User: What surface does this minibinder cover on metalloendoproteinase 5-MMP from Arabidopsis thaliana?

The target is: YSFFPGKPRWPKRKRDLTYAFAPQNNLTDEVKRVFSRAFTRWAEVTPLNFTRSESILRADIVIGFFSGEHGDGEPFDGAMGTLAHASSPPTGMLHLDGDEDWLISNGEISRRILPVTTVVDLESVAVHEIGHLLGLGHSSVEDAIMFPAISGGDRKVELAKDDIEGIQHLYGGNPNGDGGGSKPSRESQSTGGDS

The 78-residue starting binder is: QDELPRDTSPFYLPVLRKNPELRAMFLRMRRRYEAGKVTLDQLKEIAKEYMDSDKPDFGFFVMMLIKILEHKEAERNQ

Predicted starting complex, target first:
């Protein structure tokens, strides 16, 4: 694992971070759930908690999709160019390429696309970019979330040991799940109410 | 203290490079703030106006500027 220069991180006293979506994107609830799951993966191994906010002006983290953006900033996917950019702490800005064909986790595509190998898994990019929002740089460990490349059609959403060690070096472990117990996310649904 | 990033962040320089109008707006708003010609509350209003317009990307980058400036102010008040 690595860090940005100066090891920027969210202040130690600030453990409850908020995030909001740019309202002009009109994102579906399914897309928003992708980001909720991605934040939860980092929350499970840290003392951090993430809550969605409707206030773009007051949120710690702002997420948006923008058309026409194809810059060559920090590379995430060398095969497909730059898919997203995240600021280091504490700026909290994440933008994704709105012209990209994103694959949503339940098989839904944000845009119509023909070949599956040309779509990019949104959750995989979200988990990676949240690592940057929290202060992690890129990793040379190939199975790490923070490895700088993902191929079209691939899905990588599980934190590797390298990612866990890196993020815990910045923030420590999850006090509710220290030693391996999962943070109880209320993923379980009421009977028959899942639909 | 002098560790306040971030309009020079390598993550956003390419976006500003590829959009000269966006870059000009961003730098103008920063210069006006530094000169005392616009307040943070006025920048928030500008961001809302852009978000509701045909240029929502401009609103996003005004928000980025606001977050940089708010963090800088918070550090000075500690």
């Amino acid at each position: 694992y690595s860090f940005f220069p100066g090891k920027p991180r969210w202040p130690k006293r600030k453990r409850d971070l908020t995030y909001a979506f740019a309202p002009q994107n009109n994102l579906t609830d399914e897309v928003k759930r992708v980001f909720s799951r991605a934040f939860t993966r980092w929350a499970e191994v840290t003392p951090l908690n993430f809550t969605r906010s409707e206030s773009i002006l007051r949120a710690d983290i702002v997420i948006g999709f923008f058309s026409g953006e194809h810059g060559d900033g920090e590379p995430f996917d060398g095969a497909m160019g730059t898919l997203a950019h995240a600021s280091s702490p504490p700026t909290g800005m994440l933008h994704l390429d709105g012209d990209e064909d994103w694959l949503i986790s339940n098989g839904e595509i944000s845009r119509r696309i023909l070949p599956v190998t040309t779509v990019v898994d949104l959750e995989s990019v979200a988990v990676h970019e949240i690592g940057h929002l929290l202060g992690l740089g890129h990793s040379s460990v190939e199975d790490a979330i923070m490895f700088p490349a993902i191929s079209g059609g691939d899905r990588k959403v599980e934190l590797a040991k390298d990612d866990i060690e890196g993020i815990q070096h910045l923030y420590g472990g999850n006090p509710n799940g220290d030693g391996g117990g999962s943070k109880p996310s209320r993923e379980s649904q009421s009977t028959g109410g899942d639909s | 203290q002098d560790e306040l990033p971030r309009d020079t962040s390598p993550f956003y320089l390419p976006v500003l490079r590829k959009n000269p109008e966006l870059r000009a707006m961003f730098l103008r708003m920063r210069r006006r703030y530094e000169a005392g010609k616009v307040t943070l509350d006025q920048l928030k209003e500008i961001a809302k106006e852009y978000m509701d317009s045909d240029k929502p990307d401009f609103g996003f980058f005004v928000m980025m500027l606001i977050k940089i400036l708010e963090h800088k102010e918070a550090e000075r008040n500690q």

Advisor: The site is a stretch of strands and their flanking loops, mixing hydrophobic side chains with histidines and acidic residues. All structures and binding effects here are computed predictions, not experimental findings. Each round is compared with the template, the best design so far.

User: The first substitution is F11Q, in binder helix 1. Should I expect it to boost binding?

Advisor: The starting binder cannot be placed reliably, so its F11 has no known partners. Yes, a boost is predicted, and this becomes the template. Q11 only grazes target H85 and A86, too little to explain the gain.

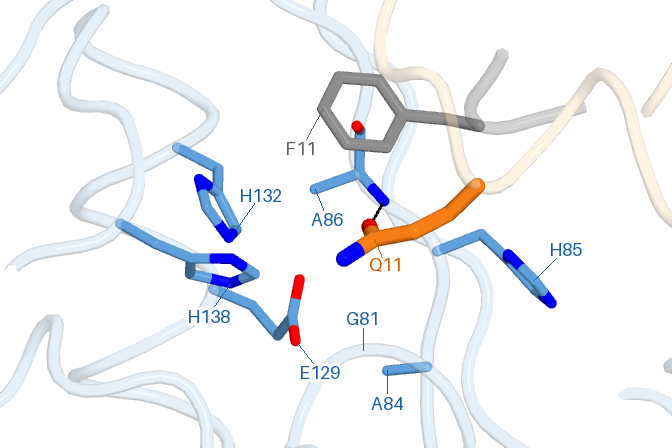
F11Q near target H85 and A86, with the old side chain gray, the new one orange and target residues blue. Each close-up shows one of several predicted models, with close polar atoms joined by dashes; the text counts only contacts that most of the models share.

User: Binder Y12 lies against target H85, A86, S87 and H95 and hydrogen-bonds to the target backbone. K48, in helix 3, has no steady partner, and M63, in helix 4, touches target L57 and M93. Which way do Y12H, K48L and M63I shift affinity?

Advisor: Slightly upward in the predictions, and all three are kept. H12 makes no lasting contact, but L48 reaches target L57 and I63 adds target I56. The extra hydrophobic packing may offset the lost tyrosine contacts.

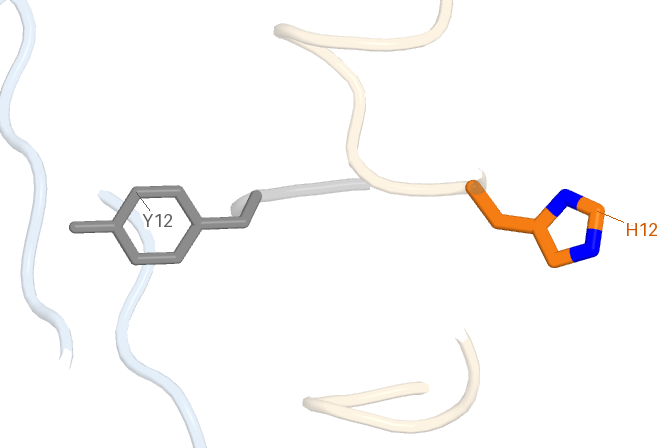
Y12H, with the old binder laid onto the new pose and no target residue close enough to draw.

User: Binder loop residue D7 touches target S87 and hydrogen-bonds to the backbone of target S88, while L48 rests on target L57. Is D7S with L48K an improvement?

Advisor: No, it is a predicted step backward, so the template stays. S7 loses both contacts, K48 still meets target L57, and the pose shifts. Losing the loop's anchor may matter, but either substitution could be responsible.

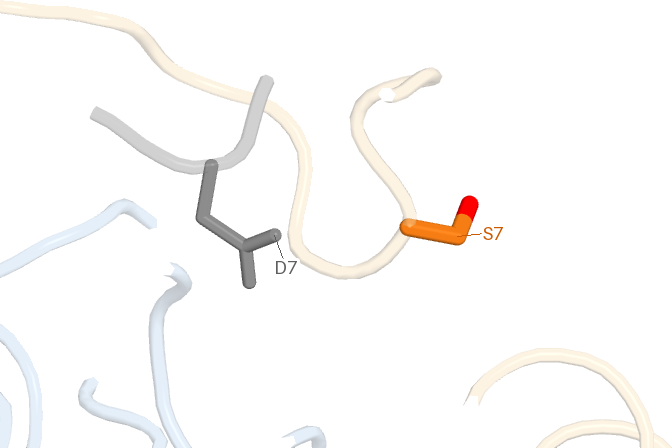
D7S, with the old binder overlaid on the new pose and no target residue nearby.

User: R6, in the same binder loop, has no steady partner. How would R6K change engagement with the target?

Advisor: It strengthens modelled engagement and joins the template. K6 has no partner either, but binder Q11 now packs against target A86, and H12 and V15 against target H95. Any effect appears indirect.

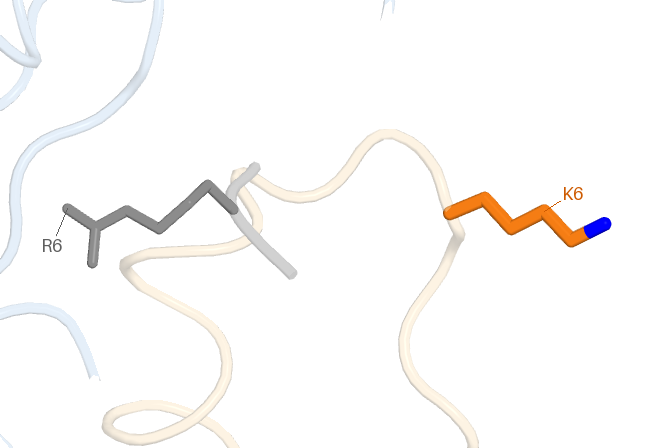
R6K, with the old binder superimposed on the new pose and no target residue in range.

User: Binder loop residue S9 brushes target S87, and D57, in helix 4, lies against target F66. Should S9P with D57L leave binding intact, or change it?

Advisor: Change it for the better, by prediction, and both carry forward. P9 sits against target S87 and T91, and binder L57 against target F66 and H70. Leucine plausibly suits an aromatic neighbour better than a charged aspartate does, and proline may steady the loop, though this round cannot separate them.

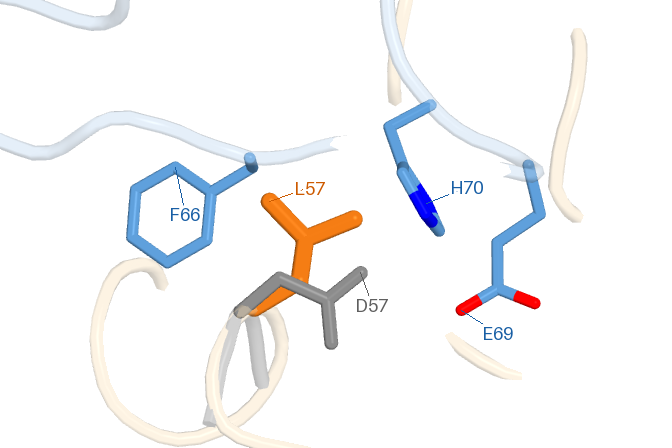
D57L beside target F66, E69 and H70.

User: F61, in binder helix 4, makes no lasting target contact. Should I expect F61Y to boost binding?

Advisor: Yes, a boost is expected, and Y61 enters the template. It hydrogen-bonds to target H95. Tyrosine keeps the ring and adds only a hydroxyl, so that bond is the likely reason. Binder P14 and V15 also settle against target H85.

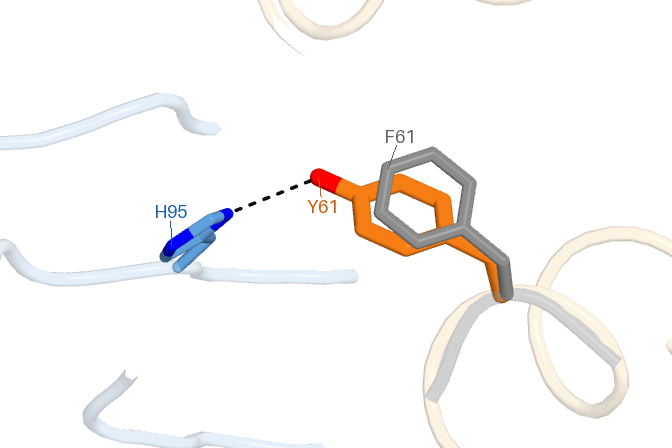
F61Y beside target H95.

User: Binder K6 still has no steady partner. Predict the direction in which K6R shifts affinity.

Advisor: Neither; computed affinity is about unchanged, and K6 stays. The arginine also finds no partner. Lysine's earlier advantage does not recur in this template, so it is no general rule.

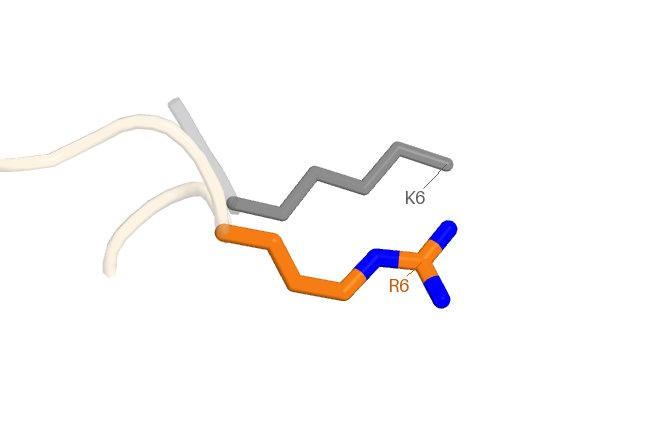
K6R, with no target residue close enough to draw.

User: Binder L57 now touches target F66 and E69. Is L57F an improvement over the template?

Advisor: No, it is a step backward in predicted binding. F57 reaches target F66, H70 and H95, but binder Q11 and H12 lose their hydrogen bonds to target H85 and M93. The larger ring may nudge helix 1 out of position, and leucine stays.

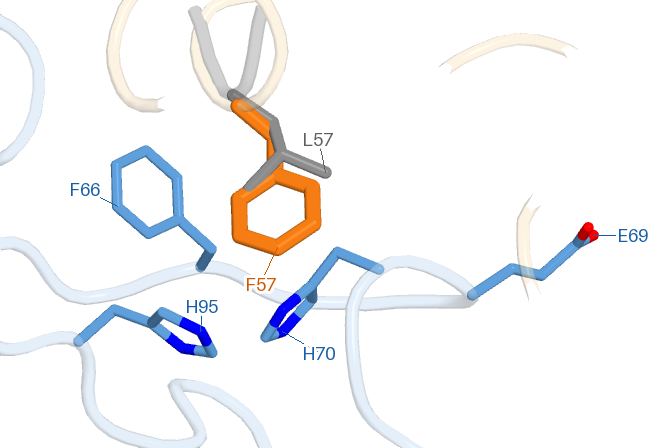
L57F among target F66, E69, H70 and H95.

User: Binder P9 contacts target S87 and T91, and M51, in helix 3, contacts target I56. How would P9S with M51L change engagement?

Advisor: Predicted engagement is about unchanged, and neither is kept. S9 holds only target S87, while L51 preserves the hydrophobic contact with target I56. This hints that D57L mattered more than S9P in their shared round.

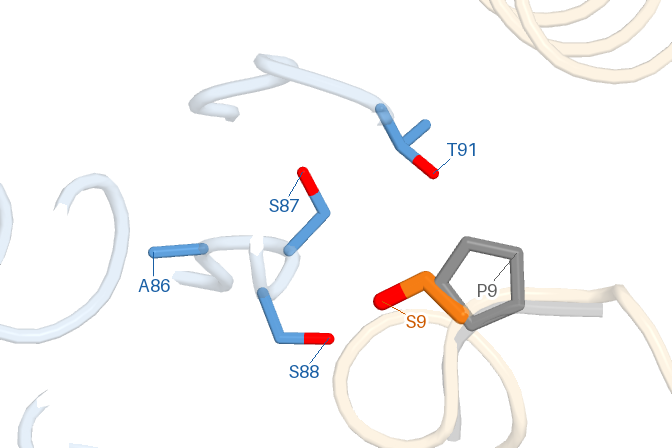
P9S near target A86, S87, S88 and T91.

User: Binder L48 leans on target L57. Should L48E leave binding intact, or change it?

Advisor: Leave it intact, as modelled, and the template keeps leucine. E48 still packs against target L57, presumably through the carbon part of its side chain, so a fully hydrophobic residue seems unnecessary here.

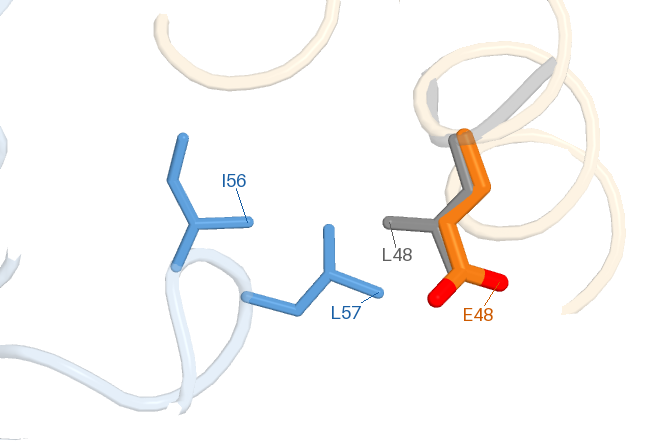
L48E beside target I56 and L57.

User: In binder helix 4, P56 touches target Q24 and F66. K67 lies along target T91 and M93 and hydrogen-bonds to the backbone of target A59 and D60. Should P56H with K67N boost binding?

Advisor: No, expect a large decline, and both are dropped. H56 keeps proline's partners, but N67 has only a hydrogen bond to the backbone of target T91. Asparagine is probably too short to reach where lysine did, though the loss of proline may also contribute.

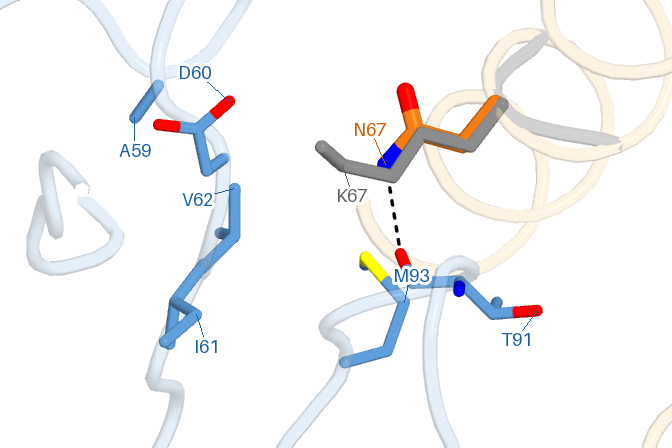
K67N with target A59, D60, T91 and M93.

User: Binder L57 sits against target F66 and E69. Which way does L57V shift affinity?

Advisor: Neither way; predicted affinity holds, as does the template. V57 keeps target F66 and lets go of target E69. A modest aliphatic side chain against that ring seems sufficient.

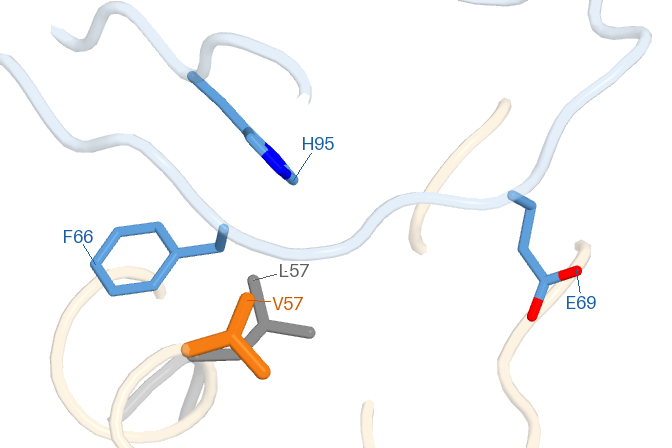
L57V near target F66, E69 and H95.

User: Binder H12 touches target H85, S87 and M93, hydrogen-bonding to the backbone of the last. I63 contacts target I56, L57 and M93, and H71, in helix 4, meets target P90. Is H12Y with I63F and H71L an improvement?

Advisor: No, it is a large predicted step backward, and none is kept. Y12 hydrogen-bonds to the backbone of target H85, M93 and H95, and L71 retains target P90. However, F63 loses target M93, and binder P9, P14 and V15 each lose a contact. The bulkier rings may disturb the fit despite the added hydrogen bonds.

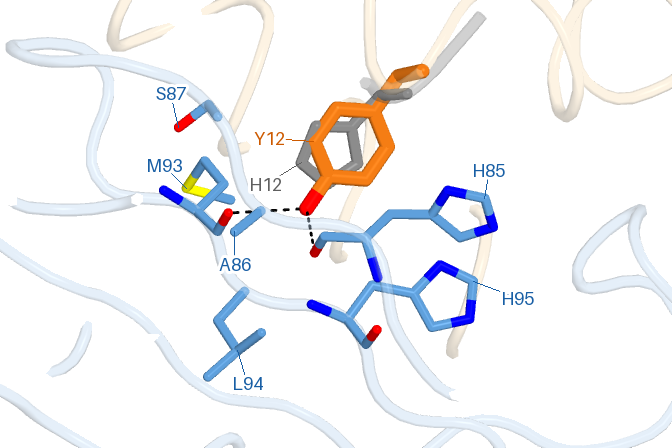
H12Y among target H85, S87, M93 and H95.

User: Binder M51 rests on target I56. How would M51S change engagement?

Advisor: It weakens computed engagement, so methionine stays. S51 hardly reaches target I56, and binder P56 and I63 lose packing too. Since leucine was tolerated, this position probably needs hydrophobic bulk that serine lacks.

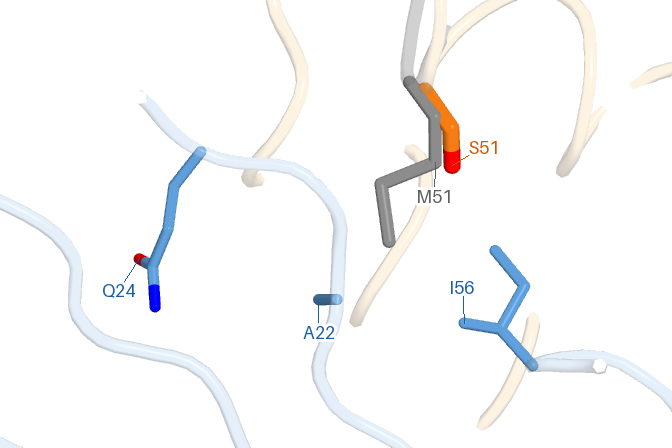
M51S near target A22, Q24 and I56.

User: Binder P56 meets target Q24 and F66. Should P56V leave binding intact, or change it?

Advisor: Change it for the worse, the predictions say, so proline remains. V56 keeps both partners, but binder P14 and V15 leave target H85, and F60 leaves target L94. Proline's constrained backbone may help set how helix 4 lies.

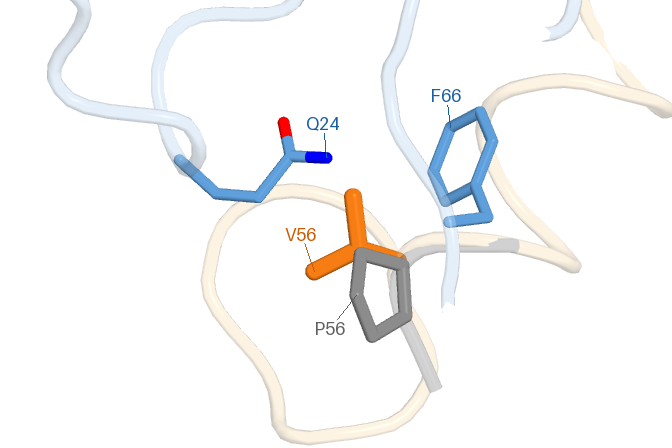
P56V beside target Q24 and F66.

User: In binder helix 4, F60 spans target V62, G64, F66, M93, L94 and H95. M64 touches target T91 and M93, and H71 touches target P90. Should I expect F60V, M64Q and H71V to boost binding?

Advisor: No, a steep decline is predicted, and the template stands. The binder can no longer be placed reliably. Shrinking F60 and making position 64 polar plausibly removes the hydrophobic centre of the interface, although no single substitution can be blamed.

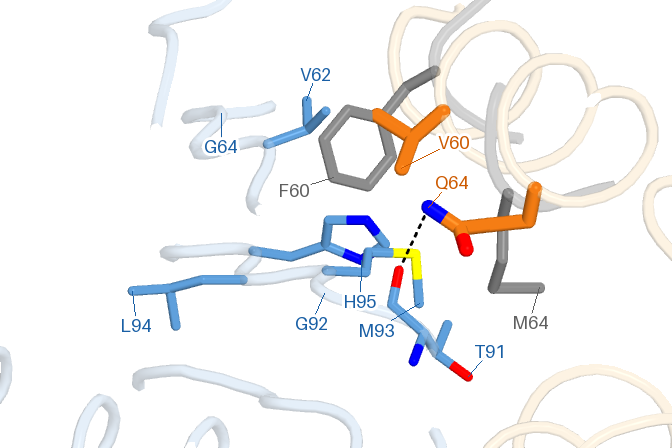
F60V and M64Q with target V62, G64, T91, M93, L94 and H95.

User: Binder loop residue P5 has no steady partner, H12 contacts target H85, S87 and M93, and V15, in helix 1, touches target H85 and H95. Predict how P5D, H12S and V15I shift affinity.

Advisor: In neither direction; modelled affinity is similar, and none is adopted. D5 and S12 make no lasting contact, while I15 keeps both target histidines. The contacts of H12 may be dispensable, or offset by new ones such as a salt bridge from binder K18 to target D72.

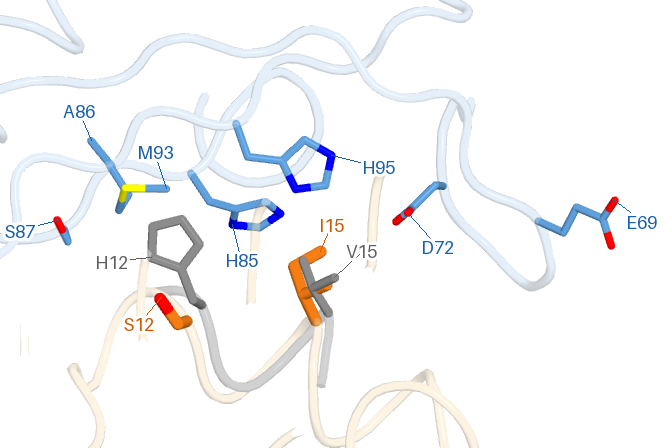
V15I and H12S with target H85, S87, M93 and H95.

User: Binder H71 lies against target P90. Is H71L alone an improvement?

Advisor: No, it is predicted to be on par, so histidine stays. L71 covers target P90 as well, which suggests that the earlier decline involving H71L owed more to H12Y, I63F or both.

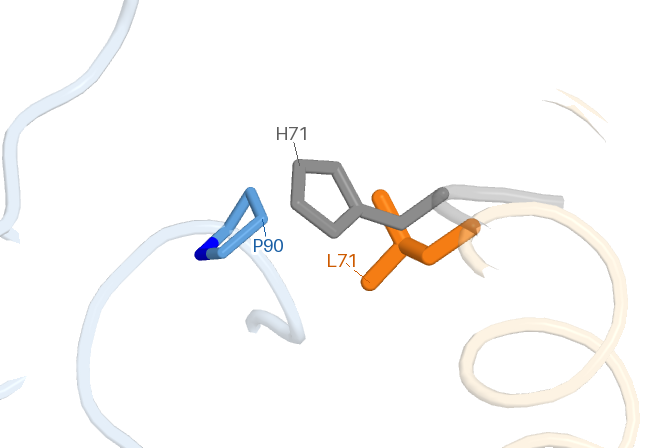
H71L beside target P90.

User: Binder V15 packs against target H85 and H95. How would V15T change engagement?

Advisor: It weakens predicted engagement and is not kept. T15 touches target E69 instead of the histidines, and binder Y61 loses its hydrogen bond to target H95. Threonine resembles valine in shape, so trading a methyl for a hydroxyl likely spoils a nonpolar contact.

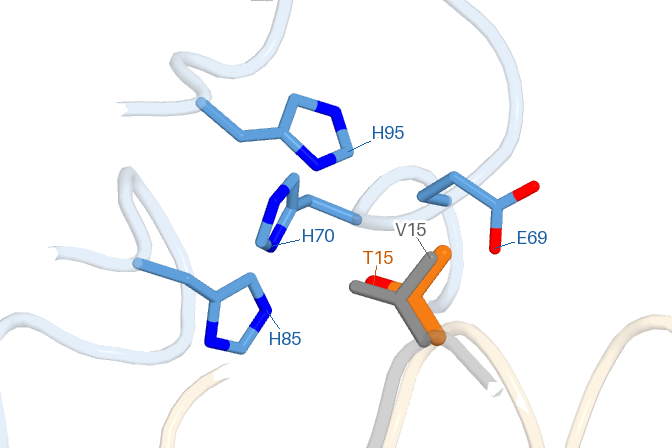
V15T near target E69, H70, H85 and H95.

User: Which design is best overall?

Advisor: The template from the F61Y round, carrying R6K, S9P, F11Q, Y12H, K48L, D57L, F61Y and M63I. Its predicted binding is far better than that of the start, with moderate confidence in the modelled interface.

Its sequence is: QDELPKDTPPQHLPVLRKNPELRAMFLRMRRRYEAGKVTLDQLKEIALEYMDSDKPLFGFYVIMLIKILEHKEAERNQ

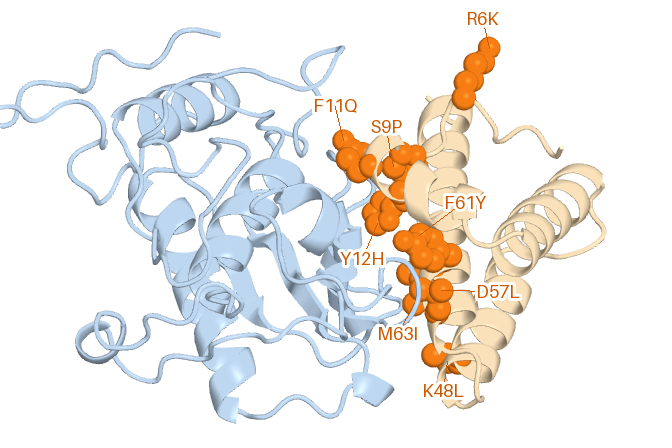
The whole final complex, with the target pale blue, the binder pale orange and side chains that differ from the start as orange spheres.

User: What does this target want from a binder?

Advisor: The predictions favor a hydrophobic face on binder helix 4, with F60 across the target strands and I63 and M64 around target M93, flanked by a long K67 that reaches the target backbone. These were changed only in groups, so their individual importance is inferred. Single substitutions support proline at binder position 56, leucine or valine at 57 against target F66, and tyrosine at 61 to hydrogen-bond with target H95.

Elsewhere on the binder, they favor glutamine over phenylalanine at 11, a nonpolar branched residue at 15 against the target histidines, and methionine or leucine at 51 against target I56. Positions 9, 48 and 71 appear more tolerant. They argue against small polar residues at 15 and 51, phenylalanine at 57, enlarging 12 and 63 together, and stripping the hydrophobic face of helix 4.